# A nanobody against a DUF5329 family protein from Spartinivicinus

Target sequence: MFNLVNKLLLMTTLFSLTIPTFSNSQADIANNESRAWGSEQQEEVAHLLEFVRNSACTMMRNGASHNSLEAAQHILNKYDYFKEDIQTTERFIQLAASRSTLTGKDYQVQCNNQPSVTSRDWLMTELQNFRSNQYQY

Starting nanobody, numbered sequentially like the target: DVQLQASGGGSVQAGGSLRLSCVASQNINNFFSFGWYRQVPGSQRERVALINILGISYAGSVEGRFTISRDNAKNSIYLQMNNLKPEDSAVYYCRADIGGQYWGQGTQVTVSS

This is the structural model for those sequences.
Amino acid sequence: MFNLVNKLLLMTTLFSLTIPTFSNSQADIANNESRAWGSEQQEEVAHLLEFVRNSACTMMRNGASHNSLEAAQHILNKYDYFKEDIQTTERFIQLAASRSTLTGKDYQVQCNNQPSVTSRDWLMTELQNFRSNQYQY
Amino acid sequence: DVQLQASGGGSVQAGGSLRLSCVASQNINNFFSFGWYRQVPGSQRERVALINILGISYAGSVEGRFTISRDNAKNSIYLQMNNLKPEDSAVYYCRADIGGQYWGQGTQVTVSS
Repeated sequence: MFNLVNKLLLMTTLFSLTIPTFSNSQADIANNESRAWGSEQQEEVAHLLEFVRNSACTMMRNGASHNSLEAAQHILNKYDYFKEDIQTTERFIQLAASRSTLTGKDYQVQCNNQPSVTSRDWLMTELQNFRSNQYQY
Repeated sequence: DVQLQASGGGSVQAGGSLRLSCVASQNINNFFSFGWYRQVPGSQRERVALINILGISYAGSVEGRFTISRDNAKNSIYLQMNNLKPEDSAVYYCRADIGGQYWGQGTQVTVSS
């Protein structure tokens, strides 16, 4: 009887200990504020645009090759077109920088001697790098 | 490696003005972006003002009172702070993005009521 009650209390306590996930609600609120379209998200977008523009990479769109300046300008033009639908940096990458609106074909990026990668994966990697370095001081 | 040196902090009465400067150790013409941030002890750093390819933006709490600017000839970024309030008291940091993130050392701003 006593051991069974203690086991049930321990299991209930373990479920209560998993409620410290709610204690991360302040972190989630802060993360939601930082994920909302505001100065932090716009800073990430600006970084990605400059990253493209200053790359030594070629973007392939619908079988045509574009240099880094043309690629950055194209992405910026699509950003301006879709900006009311862009509430996160990930949506920016998806809507402005990942694929042709007309054909649905993914943009490819070729940098120097490296294998080509999708523009989406290339920019998601750089976004991760940017976020990792933002608090390094 | 880029070094940023922020200066121009100090003590001022409420309603006063200060001008912060941030000098970079190299030419800033091709930097991705610049920003001013502030932090009070025990809080996260707050973005105050940004210059980037998307333009200039301000935190709502400082808009109309603070002005960010740059002088490429002097490799410098400025923050003009007008109509200062006690809640503007903080350590102010400049930041540059050049493909990597670089922070200046802070400069203290103290606004007394």

None of these binders was made or assayed, so all structures and outcomes are computed predictions.

## Step 1: F32S

With F32S in CDR1, the design ranked far lower than the starting nanobody. The binder's Phe32 had rested against His47, Glu50, Phe51 and Asn54 of the target. Serine reached only Glu50, and the binder shifted its position. A small polar side chain probably could not replace the broad surface of the ring, so phenylalanine stayed.

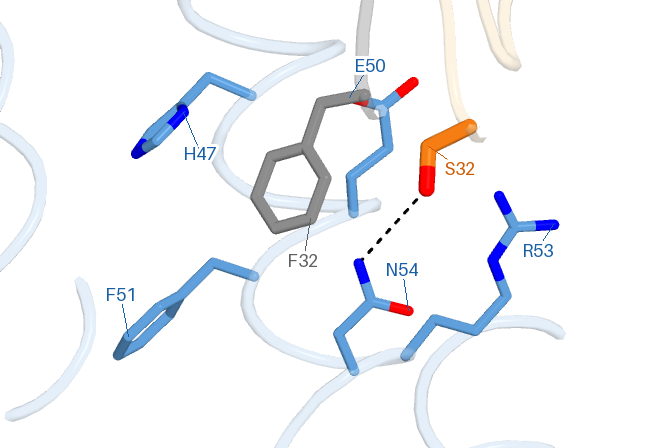
F32S beside target His47, Glu50, Phe51, Arg53 and Asn54, with the old side chain in gray, the new one in orange and target residues in blue. Dashes in these pictures mark polar contacts in a single prediction; a bond that most other predictions lack is treated as absent in the text.

## Step 2: F32K and D97L

The pair F32K and D97L scored far below the running best, still the starting design. Lysine replaced the ring in CDR1, while leucine removed the CDR3 aspartate that had leaned on target His47 and hydrogen-bonded to it. The variant could not be placed reliably on the target. Losing the ring may have hurt again, but the two effects could not be separated.

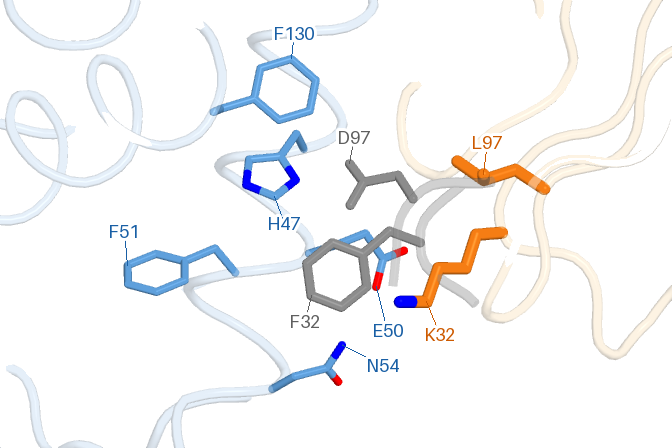
F32K and D97L with target His47, Glu50, Phe51, Asn54 and Phe130.

## Step 3: L54K and D97N

Predicted affinity fell sharply with L54K and D97N, and both were dropped. Leu54, in the binder's CDR2, had nestled among target Gln42, Val45, Ala46 and Tyr79, a largely nonpolar patch that would be expected to suit leucine better than lysine. Asparagine preserved the shape of the binder's Asp97 but removed its charge. No dependable complex emerged, and either mutation could have been responsible.

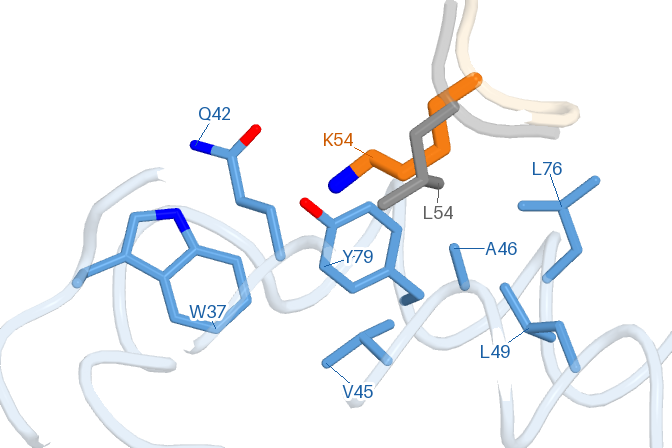
L54K, overlaid on the earlier design's pose, among target Trp37, Gln42, Val45, Ala46, Leu49, Leu76 and Tyr79.

## Step 4: N52T and I53P

Together, N52T and I53P in CDR2 underperformed the running best in silico by a wide margin. The binder's Asn52 had touched target Ala46, and its Ile53 had covered Ala46, Leu49 and Glu50. Threonine branches close to the backbone, and proline restricts the backbone itself, so either might have distorted a loop lying against the target helix. The variant's binding geometry remained uncertain.

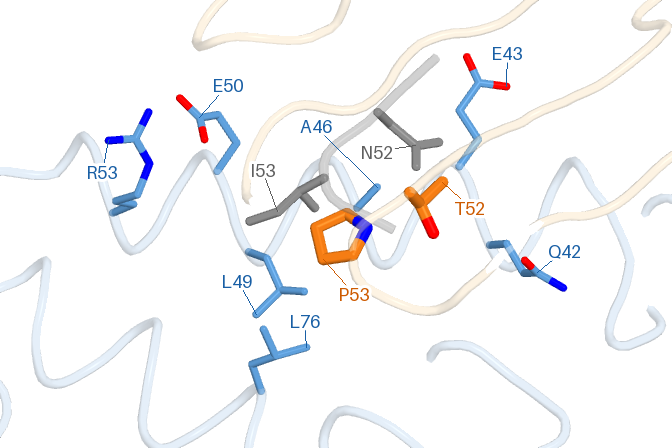
N52T and I53P near target Gln42, Glu43, Ala46, Leu49, Glu50, Arg53 and Leu76.

## Step 5: D97R

On the starting design, D97R ranked far lower and was not kept. The mutation exchanged the short CDR3 acid that had hydrogen-bonded to target His47 for a long, positive side chain. No trustworthy arrangement of the two proteins was found, which left no new contacts to explain why arginine fared poorly in this sequence.

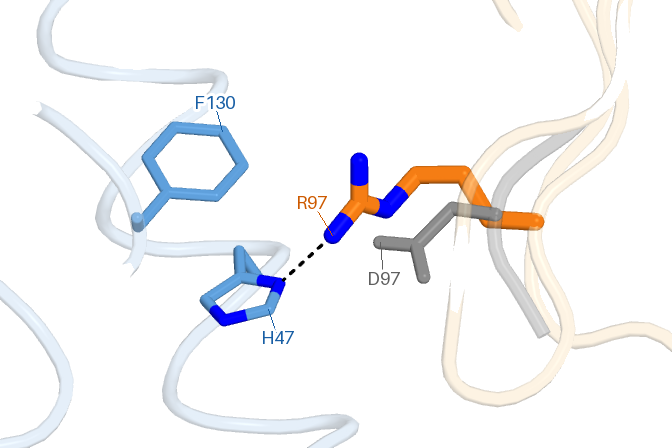
D97R with target His47 and Phe130.

## Step 6: N52F

N52F brought a steep fall in predicted affinity. The binder's Asn52 had sat directly against target Ala46, whose side chain is only a methyl group and allows a close approach to the helix. A phenyl ring may have been too bulky there, and it also lacked the hydrogen-bonding ability of an amide. The model gave no credible complex.

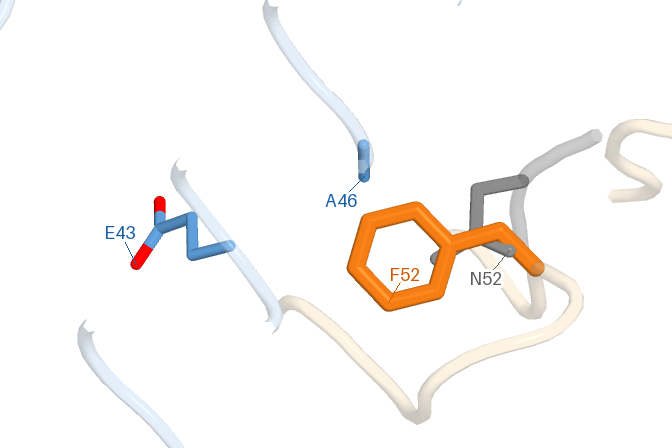
N52F beside target Glu43 and Ala46.

## Step 7: N52D

The N52D variant scored far below the running best and could not be positioned with any certainty. Aspartate is nearly the same size as asparagine, so bulk alone could not account for the sensitivity of this binder position. The mutation replaced a hydrogen-bond donor with a negative charge near target Ala46 and Glu43, where repulsion from the glutamate was plausible.

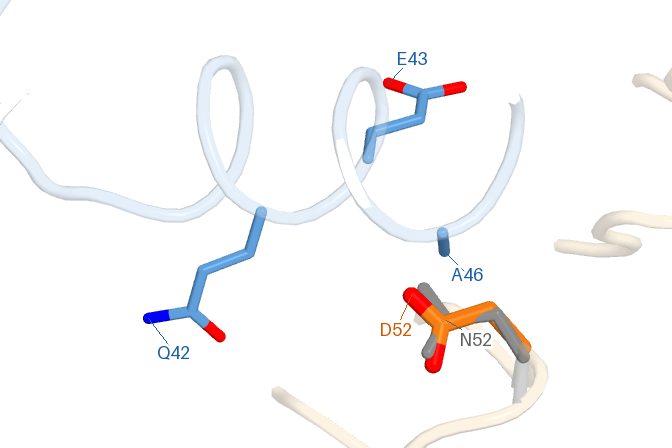
N52D, superimposed on the earlier design's pose, near target Gln42, Glu43 and Ala46.

## Step 8: I98N

I98N, in CDR3, ranked higher than the starting design and became the running best. Neither isoleucine nor asparagine at this position touched the target consistently. Elsewhere, the binder's framework Trp103 gained a hydrogen bond to the backbone of target Gln136, while its Ile53 lost contact with target Leu49. The benefit was presumably indirect, perhaps through the conformation of CDR3, and the contacts did not establish its cause.

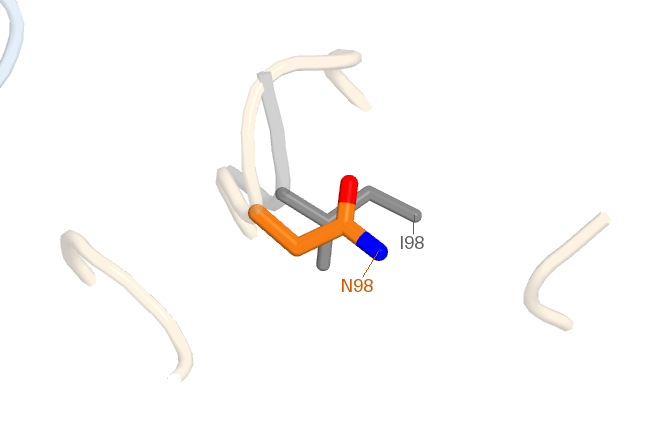
I98N, with no target residue close enough to be drawn.

## Step 9: S33D and I56V

Combining S33D and I56V put the design far below the new running best, with no reliable binding mode. The binder's Ser33, in CDR1, had only grazed target Glu43, and its Ile56, in CDR2, had made no lasting contact. Placing an acid next to Glu43 seemed the likelier problem, although this pair alone could not clear the valine.

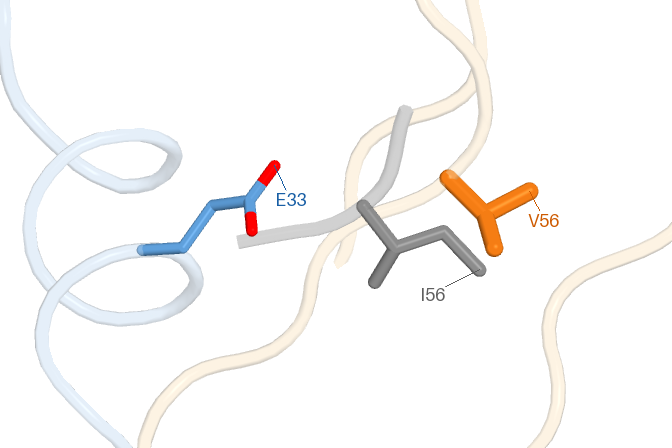
I56V with target Glu33.

## Step 10: R95V and D97I

With R95V and D97I in CDR3, predicted affinity dropped heavily. The binder's Arg95 had formed a salt bridge with target Glu43, and its Asp97 a hydrogen bond with target His47. Valine and isoleucine side chains can make neither interaction, and the variant did not dock convincingly. The result suggested that this part of CDR3 needed polar groups, without showing which loss mattered more.

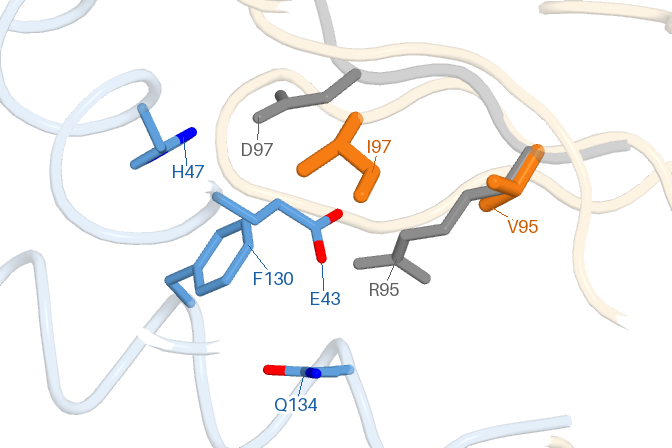
R95V and D97I, overlaid on the earlier design's pose, with target Glu43, His47, Phe130 and Gln134.

## Step 11: S33D

S33D alone greatly underperformed the running best in silico, and the complex was again poorly defined. The aspartate was therefore enough to produce a drop like that of step 9. Although the binder's Ser33 had only brushed target Glu43, a carboxylate in its place would probably be repelled by that residue. Even a light contact can limit which charges a position accepts.

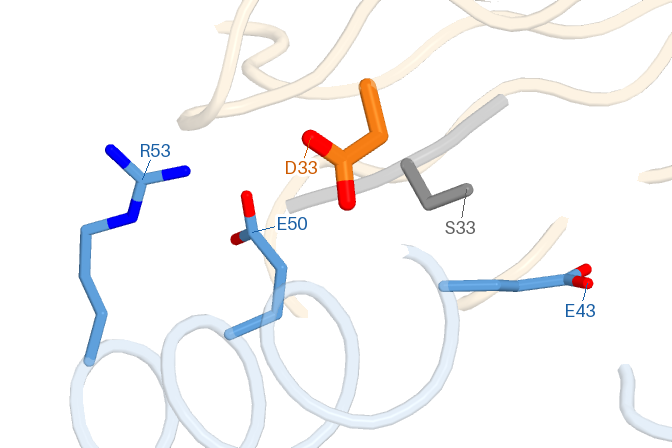
S33D near target Glu43, Glu50 and Arg53.

## Step 12: L54R

The L54R variant ranked far lower, and its placement on the target was unresolved. Like the lysine in step 3, arginine put a long, charged side chain where the binder's leucine had fitted against target Gln42, Val45, Ala46 and Tyr79. This time there was no second mutation, which strengthened the inference that the patch preferred a compact, nonpolar partner.

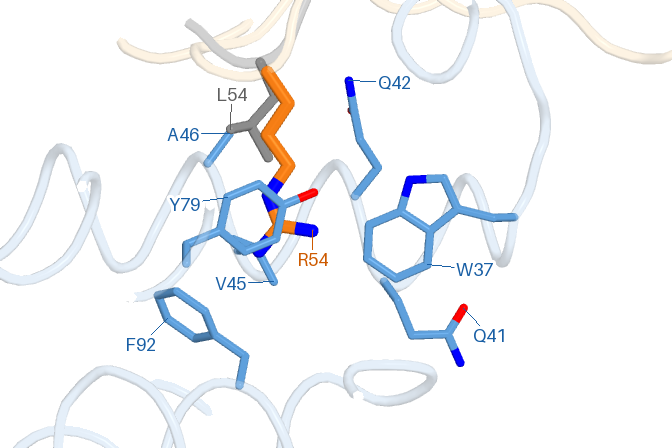
L54R, superimposed on the earlier design's pose, among target Trp37, Gln41, Gln42, Val45, Ala46, Tyr79 and Phe92.

## Step 13: S57R

Predicted affinity fell a long way with S57R in CDR2. The serine had skimmed target Ser39 and Gln42, and the arginine made similarly faint contact with Gly38 and Gln42, forming no salt bridge. Meanwhile the binder's framework Arg47 lost a hydrogen bond to target Ser39. The new side chain may have disturbed this edge of the interface, but such modest changes did not fully explain so large a drop.

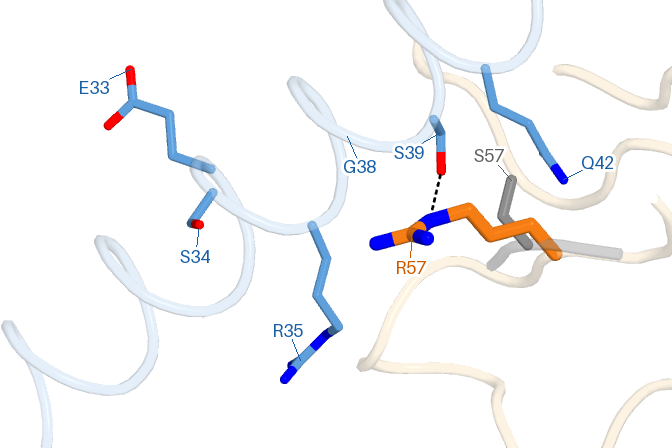
S57R near target Glu33, Ser34, Arg35, Gly38, Ser39 and Gln42.

## Step 14: Y58H

Y58H scored about level with the running best. Neither the tyrosine nor the histidine at this CDR2 position engaged the target steadily, consistent with a site that contributed little to recognition. With nothing gained, the I98N design was carried forward unchanged.

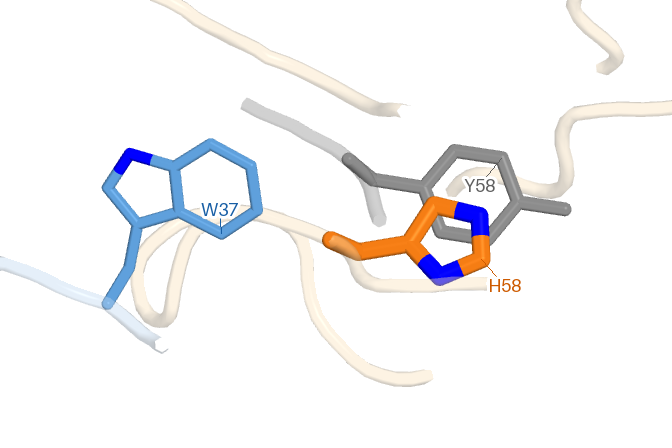
Y58H with target Trp37.

## Step 15: N52R

N52R ranked far below the running best and yielded no well-defined complex. A positive charge might have complemented nearby target Glu43, but arginine was probably too long for the space the binder's Asn52 occupied against target Ala46. Aromatic, acidic and basic replacements had now each fared badly alone, suggesting a need for the small, neutral amide.

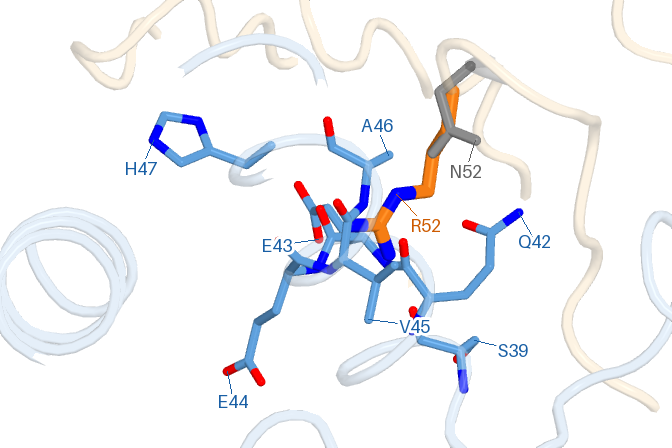
N52R, overlaid on the earlier design's pose, beside target Ser39, Gln42, Glu43, Glu44, Val45, Ala46 and His47.

## Step 16: D97R

Introduced into the I98N design, D97R outperformed it in silico and became the running best. The binder's Asp97 had hydrogen-bonded to target His47. Arginine instead formed salt bridges with target Glu40 and Glu43, lay against Phe130 and hydrogen-bonded to Gln134. Its length and positive tip appeared well matched to this mix of acidic, aromatic and polar partners.

The binder also settled into a different position. Its Phe32 left target Phe51 and gained contact with Glu43, Ala46 and Phe130. In the framework, Tyr37 lost its hydrogen bond to target Glu43, and Arg45 lost contact with target Tyr137.

The same mutation had ranked far lower in step 5, and the only sequence difference was I98N. The neighbouring asparagine may have let CDR3 present the arginine productively, though that mechanism remained an inference.

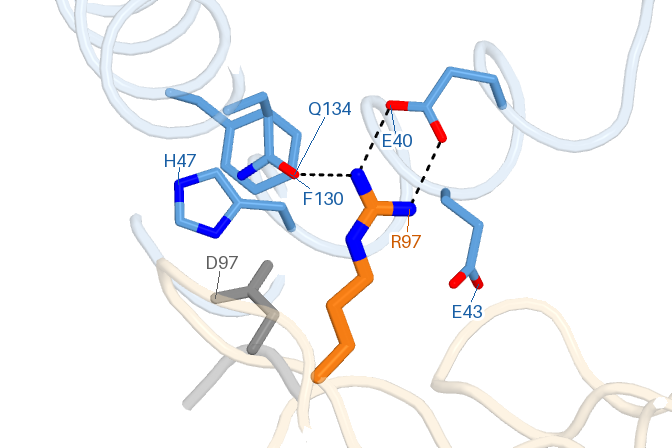
D97R with target Glu40, Glu43, His47, Phe130 and Gln134.

## Step 17: F34L and G99R

Predicted affinity rose with F34L and G99R, and both joined the running best. In CDR3, Gly99 had hydrogen-bonded through its backbone to target Gln134, whereas arginine reached target Glu126 and formed a salt bridge. Position 34, in CDR1, had no persistent target contact as either phenylalanine or leucine. The binder's Ile53 also lost contact with target Glu50. The new charge pair offered a plausible explanation, but neither mutation was tried alone, so the gain belonged to the two together.

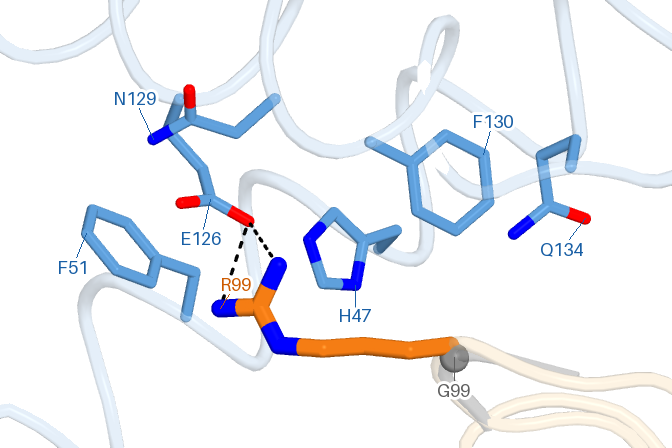
G99R near target His47, Phe51, Glu126, Asn129, Phe130 and Gln134.

## Step 18: L54F

L54F scored far below the running best and was discarded. The binder's Leu54 had by then been resting against target Gln42, Val45 and Tyr79, and with phenylalanine the complex could not be modelled reliably. Because the ring preserved nonpolar character, hydrophobicity alone seemed insufficient. Taken with the lysine and arginine variants, this pointed to a preference for the size and branched shape of leucine.

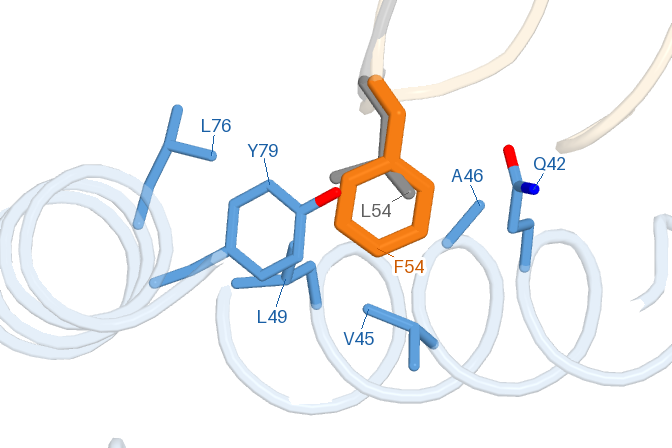
L54F, superimposed on the earlier design's pose, among target Gln42, Val45, Ala46, Leu49, Leu76 and Tyr79.

## The best design

The best design overall came from step 17 and carried F34L, D97R, I98N and G99R. It ranked far higher than the starting nanobody, and its interface was predicted with confidence.

Final sequence: DVQLQASGGGSVQAGGSLRLSCVASQNINNFFSLGWYRQVPGSQRERVALINILGISYAGSVEGRFTISRDNAKNSIYLQMNNLKPEDSAVYYCRARNRGQYWGQGTQVTVSS

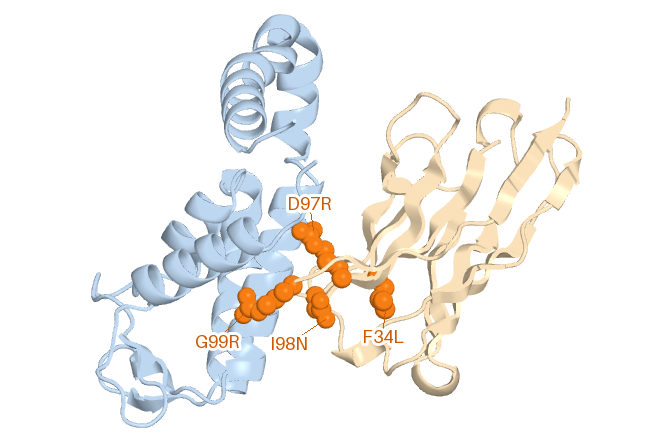
The whole final complex, with the target in pale blue, the binder in pale orange and the side chains that differ from the start as orange spheres.

## What the target wants from a binder

The predictions favored positive and hydrogen-bonding side chains around the target's glutamates. Target Glu43 was the hub of the final interface, forming salt bridges with the binder's Arg95 and Arg97, hydrogen-bonding to its Ser33 and Asn52, and touching its Leu50. The binder's Arg97 also engaged target Glu40, Phe130 and Gln134, but was favored only with asparagine at position 98. Its Arg99, which arrived together with Leu34, paired with target Glu126.

Around these polar contacts, the models favored closely fitted nonpolar side chains. The binder's aromatic Phe32 spanned target Glu43, Ala46, His47, Glu50 and Phe130. Its branched Ile53 covered target Ala46 and Leu49, and its Leu54 met target Gln42, Val45 and Tyr79.

The computed results argued against acids at binder positions 33 and 52, large side chains at 52, shrinking Phe32 to serine, replacing Leu54 with a charged or aromatic residue, and making positions 95 and 97 both nonpolar. Positive charge was no general remedy, since arginine ranked far lower at positions 52, 54 and 57. The predictions favored it where CDR3 could bring it to a target glutamate.